The target is bacterial 6-carboxy-5,6,7,8-tetrahydropterin synthase.

Target sequence: MSKIRITKEFSFEMAHALRNYDGPCRNIHGHSYKLFVTIIGEPKQDDADPKNGMLMDFGALKKLVNTEIVDKYDHSVVVYKNDERLPEMQKLFENIIIEAKQPTCENLVSDFASTINTRLPDNLSVFSIKLYETATSYAEWYASDNPTE

Starting binder: DAEIERRINEIDDLLKQLRALKPSQKKERKELQEIIAARQREVAQLLGAPADVFEFIAGTRAEIANGGPFAPVAFKLDIVLAKLRFMLKKRQQ

Computed backbone of the complex, before any changes:
């Protein structure tokens, strides 16, 4: 009885703005994000199942993450709902996503974990999410750090 | 598209210069804002930008001409630059 992890990598282009940030990146700026999704569970052991021996079909994992995250955020501008600049941004950008929290790498990775966990079958769960904002800077979410999820 | 990217980078440099100007340098701030907005319109033309981009630029230029407050105008110039970069990147895909 083995628990196995599988991981799939995704990429998307996203811009964001940070309300009241006191550094050089306060205004709208973009990143090439790398997203690593790791799920954990016991592989199917049922000869009658066309997915026998799989934890989850990689195509199904790809479709899930693309539908819920990548297709939504790719080529978008993400803005905190309380950002006072939002009305002016909305005049110029058609693809604005308004978030309930500051769109920091930390908040995004946490929200992605919740979104994927909600969509996974009951026997599977998110082990970890890694979200690279640059080639050298990333945030991580681990289930072991967040045991009620 | 190499020429468009070069012009966008020049506008980015001008925005950095704009932010380095002191509040006491009101004339220099206004003149640089006018230059930036004019160059943004030229890039928007080269990219075939939609009417709402031109309307936004025109509104910003009117605000500059009327002596609008520095920080809100500078932010609008930043938004336009971000939009122009977004349009260039989408075109290259």

Every structure and binding effect here is a computer prediction, not a measurement.

## Round 1: D52H

What is the expected affinity change for the binder's D52H variant?

Result: An increase. On helix 3, D52 sits near the target's similarly negative E94. Histidine removes that likely repulsion, hydrogen-bonding to E94 and the target's L92 backbone, while binder K83 gains a salt bridge to E94. This becomes the running best.

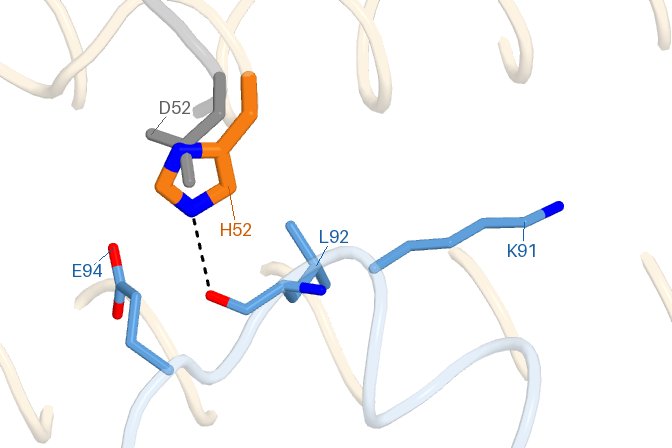
D52H, with the old side chain gray, the new one orange, and target K91, L92 and E94 blue. Each close-up shows one of several predicted models, with close polar atoms joined by dashes; the text goes by what most predictions agree on, which may be fewer bonds.

## Round 2: F56W

In what direction, if any, would F56W move predicted binding?

Result: Sharply downward. F56, on helix 3, rests against target K91 and L92. With tryptophan, no reliable bound arrangement emerges, perhaps because the larger ring fits poorly.

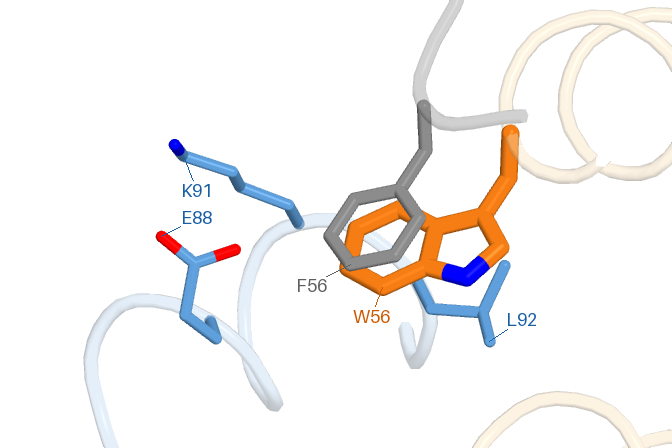
F56W beside target E88, K91 and L92.

## Round 3: F56M

Is the F56M variant predicted to hold onto the target as well as before?

Result: No, far less well. The binder cannot be placed with confidence. Methionine is hydrophobic but flexible, so target K91 and L92 may prefer a flat ring.

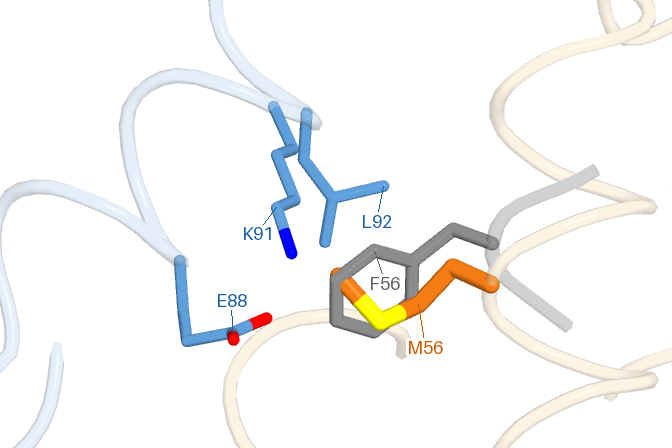
F56M near target E88, K91 and L92.

## Round 4: F56H

What affinity change is expected from F56H?

Result: A decrease. Histidine still touches target K91 and L92 and adds a hydrogen bond to E88, but binder F75 loses target M89. A smaller, polar ring seems a poor trade for phenylalanine.

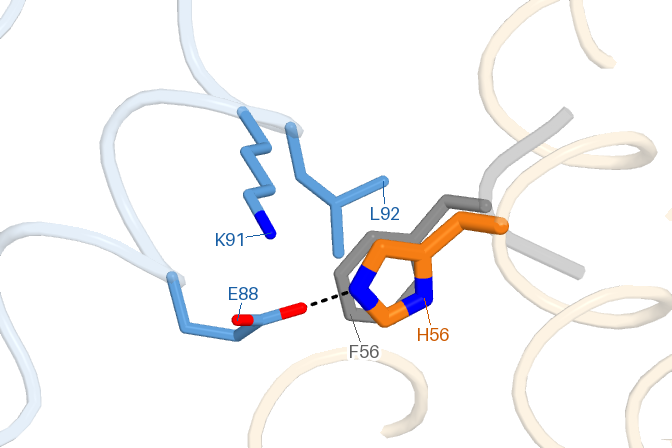
F56H with target E88, K91 and L92.

## Round 5: F56N+F75Y

Which way, if any, would F56N+F75Y move modelled binding?

Result: Steeply downward. Asparagine keeps target L92 but loses K91. On helix 4, F75 touches target R85, E88 and M89, whereas tyrosine reaches only R85. This round alone cannot separate the two effects.

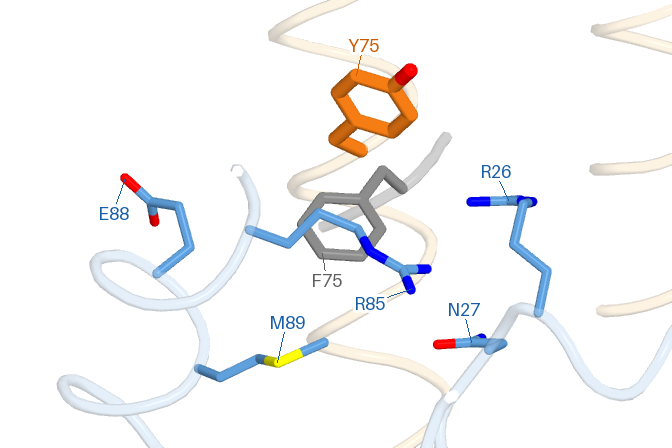
F75Y among target R26, N27, R85, E88 and M89.

## Round 6: F56P+Q93M

Is F56P+Q93M expected to grip the target as well as the running best?

Result: No, much less well. The pair replaces the ring at 56 and a loop glutamine that hydrogen-bonds to target H75. Proline may distort helix 3, but there is no dependable complex to inspect.

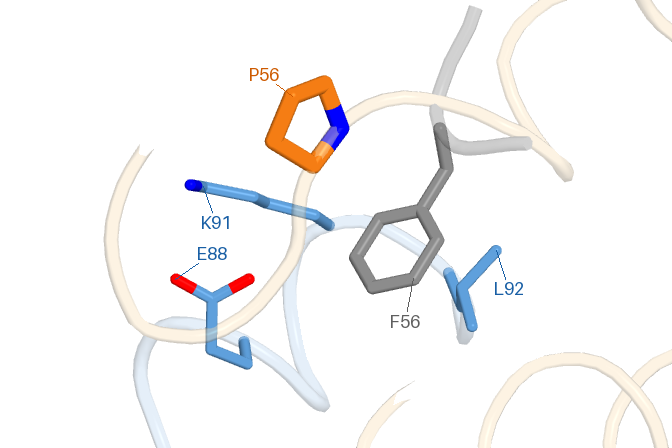
F56P overlaid on the earlier design's pose, near target E88, K91 and L92.

## Round 7: I79V+Q93H

What is the expected affinity change for I79V+Q93H?

Result: A decrease. On helix 4, the shorter valine keeps target M89 and L92 but loses E88. Histidine at 93 trades the hydrogen bond to target H75 for contact with E13, and binder K89 loses its salt bridge to E13. Either substitution could be responsible.

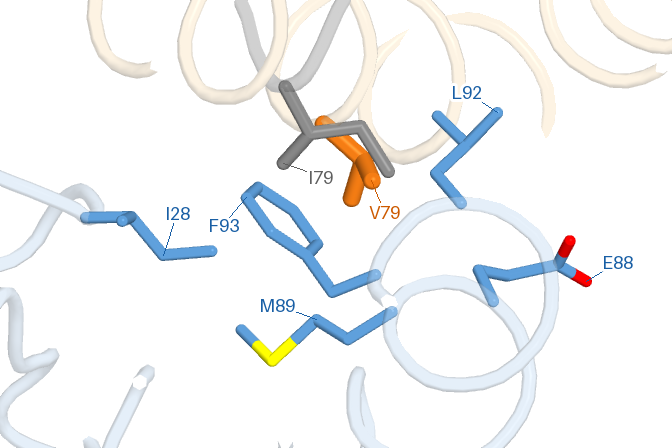
I79V amid target I28, E88, M89, L92 and F93.

## Round 8: F56K+F75V

In what direction, if any, would F56K+F75V shift computed binding?

Result: Far downward. Lysine forms a salt bridge with target E88 but gives up K91, while valine retains only target R85. The new charge pair apparently cannot repay the lost packing.

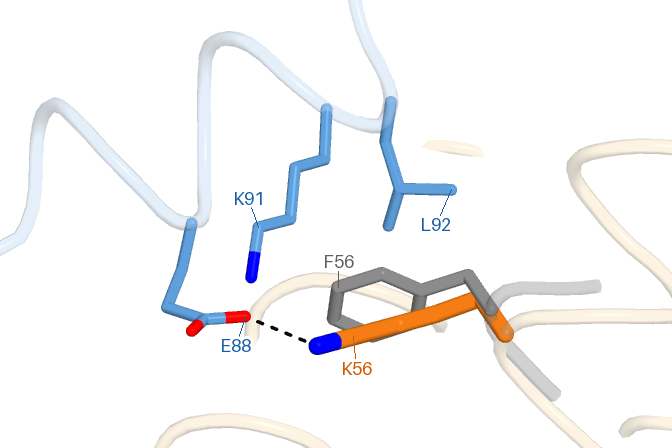
F56K alongside target E88, K91 and L92.

## Round 9: F75Y

With F75Y alone, does the modelled binder hold on as well as before?

Result: Yes, about as well. Tyrosine again keeps only target R85, and binder H52 and K83 lose their bonds to target E94, so the contacts do not explain the tie. It does implicate F56N in round 5. The running best keeps F75.

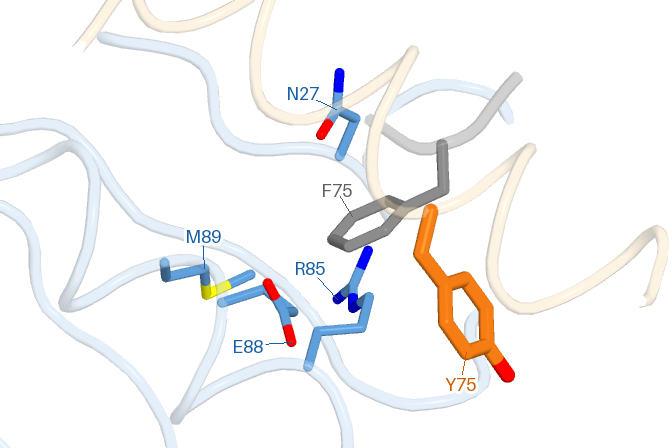
F75Y beside target N27, R85, E88 and M89.

## Round 10: F56R

How is affinity expected to change with F56R?

Result: A large decrease. No trustworthy placement emerges. A long, charged arginine is probably a poor stand-in for the ring lying against target K91 and L92.

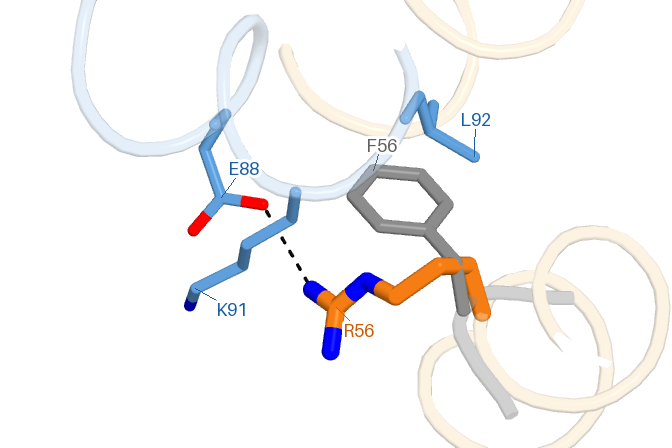
F56R near target E88, K91 and L92.

## Round 11: K83R+F86I

Which way, if any, would K83R+F86I move predicted binding?

Result: Neither; it stays roughly put. On helix 4, arginine reproduces lysine's contacts with target L92, F93 and E94. Isoleucine only grazes target A15 and F93, where phenylalanine leans on H75 and F93. Neither substitution is kept.

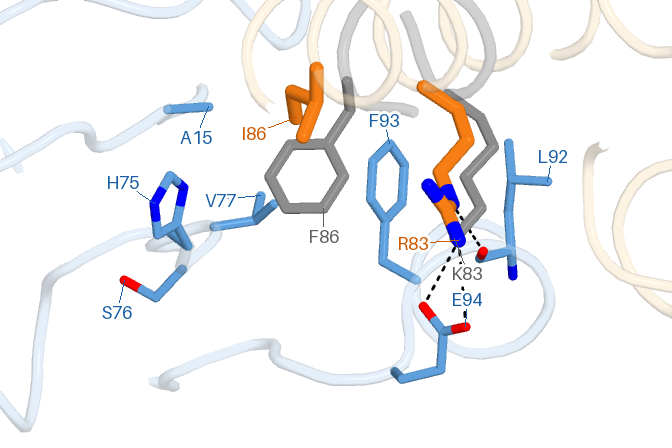
K83R+F86I with target A15, H75, L92, F93 and E94.

## Round 12: A82V

Is the A82V variant predicted to hold on as well as before?

Result: Yes, and far better. On helix 4, alanine touches only target I28, while valine also reaches F93, plausibly filling a hydrophobic gap. On the binder's helix 1, D12 gains a salt bridge to target R26, and R19 settles against that same residue. Despite some lost contacts with target E88 and E13, A82V joins D52H in the running best.

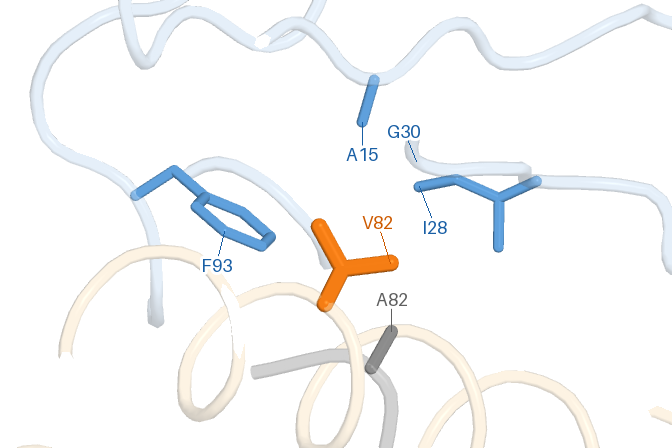
A82V among target A15, I28, G30 and F93.

## Round 13: F75V

What affinity change is expected for F75V?

Result: A large decrease. F75 now spans target I28, R85 and M89. Valine, presumably too short, keeps only R85, and binder D12 and R19 let go of target R26.

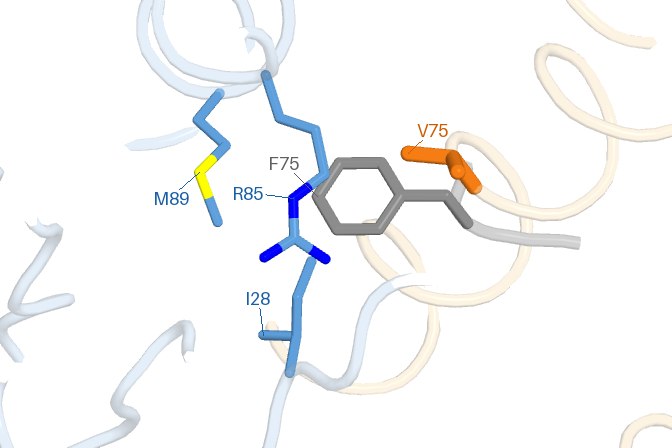
F75V beside target I28, R85 and M89.

## Round 14: I79L+Q93E

In what direction, if any, would I79L+Q93E move modelled binding?

Result: No real direction. Leucine keeps target I28, M89 and F93 but loses L92. Binder Q93 only brushes the target by now, and glutamate there sits near the like-charged target D74. The pair seems tolerated but is not carried forward.

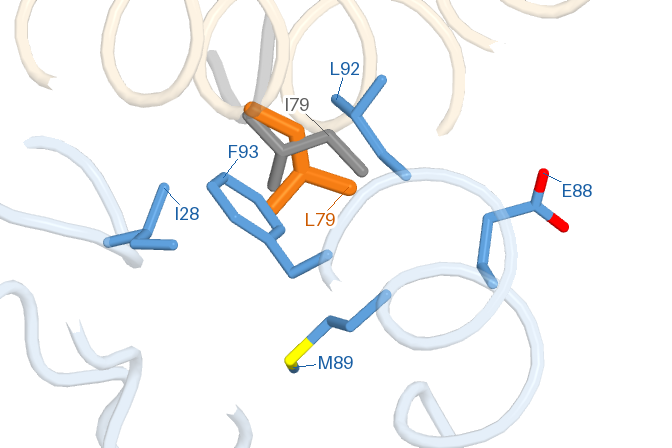
I79L amid target I28, E88, M89, L92 and F93.

## Round 15: K76E

Is K76E expected to hold the target as well as the running best?

Result: No, far less well. On helix 4, lysine lies against target E88. Glutamate makes no lasting contact, possibly because the two negative charges repel. Binder D12 and R19 also lose target R26.

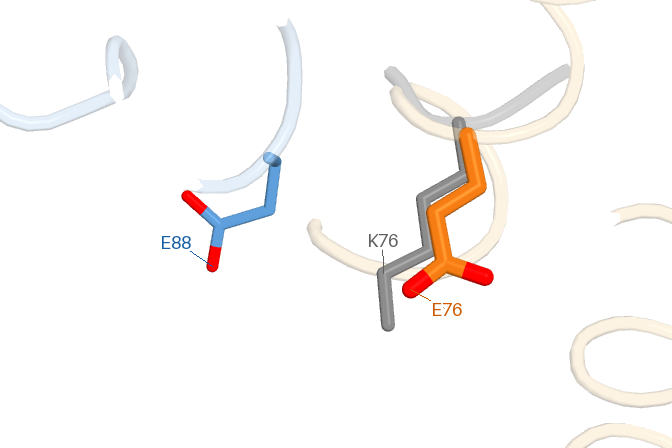
K76E and target E88.

## Round 16: F75M

What is the expected affinity change for F75M?

Result: A large decrease. Methionine touches target R85 and E88 but misses I28 and M89, suggesting that a ring covers this patch better. Binder K89 gains bonds to target E13 and S32, while binder D12 loses its salt bridge.

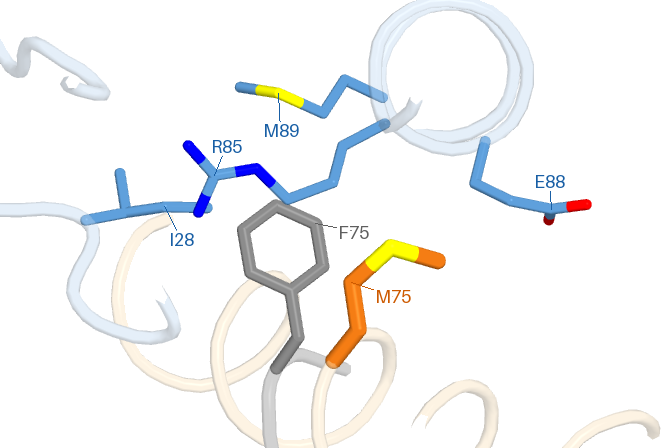
F75M near target I28, R85, E88 and M89.

## Round 17: V53A+I79R

Which way, if any, would V53A+I79R move computed binding?

Result: Sharply downward. The bound arrangement becomes uncertain. Alanine trims a helix 3 side chain that touches target L92, and arginine brings charge to a position facing target I28, M89, L92 and F93. Either could do harm.

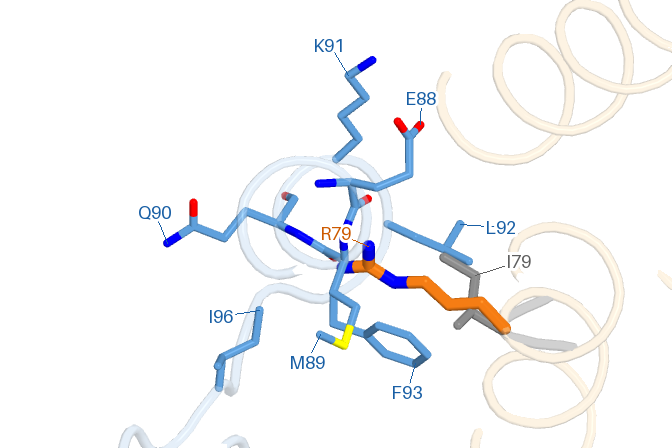
I79R overlaid on the earlier design's pose, near target E88, M89, L92 and F93.

## Round 18: R19H+I79M

Is the R19H+I79M variant predicted to hold on as well as before?

Result: Yes, and even better. Histidine keeps the contact with target R26, perhaps with less repulsion than arginine. Methionine keeps isoleucine's four hydrophobic partners and may fit them more flexibly. Binder F75 and V82 add target N27 and H29, respectively. Both substitutions are kept, though neither can be credited alone.

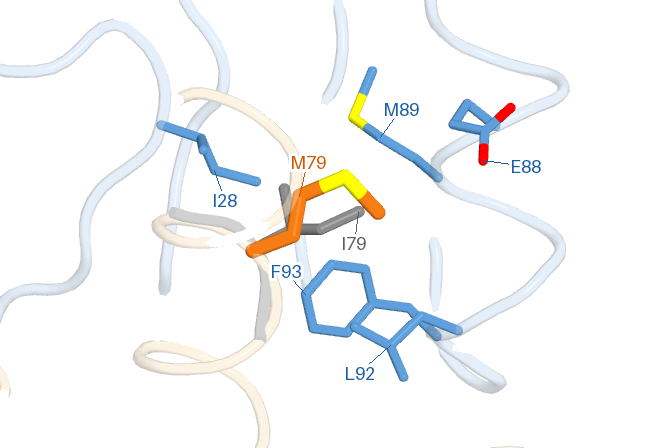
I79M among target I28, E88, M89, L92 and F93.

## What this target wants

The best design overall carries R19H+D52H+I79M+A82V. Its interface is modelled with confidence, and it is predicted to bind far better than the start.

Final binder: DAEIERRINEIDDLLKQLHALKPSQKKERKELQEIIAARQREVAQLLGAPAHVFEFIAGTRAEIANGGPFAPVAFKLDMVLVKLRFMLKKRQQ

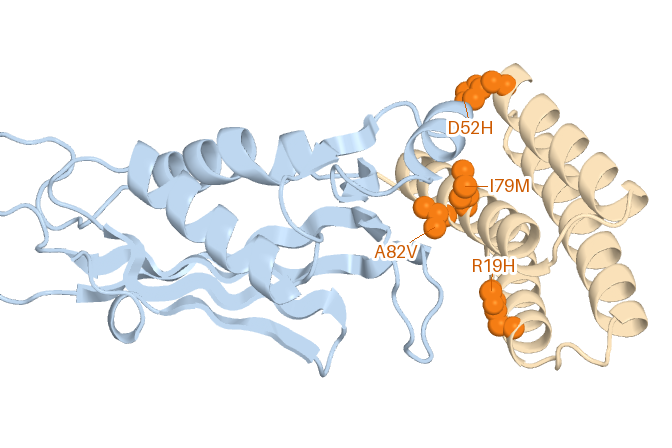
The final complex, with the target pale blue, the binder pale orange and the substituted side chains as orange spheres.

The predictions favor hydrophobic coverage of target I28, M89, L92 and F93. On the binder, that means valine over alanine at 82, phenylalanine at 56, and an aromatic ring at 75. Position 79 appears to suit methionine, isoleucine or leucine, though it is only ever changed alongside another position.

Around that core, they favor compatible charges and hydrogen bonds: binder H52 and a positive residue at 83 by target E94, binder K76 by target E88, and binder D12 and D78 by target R26. They argue against acidic side chains at 52 or 76, valine or methionine at 75, and every replacement tried for F56.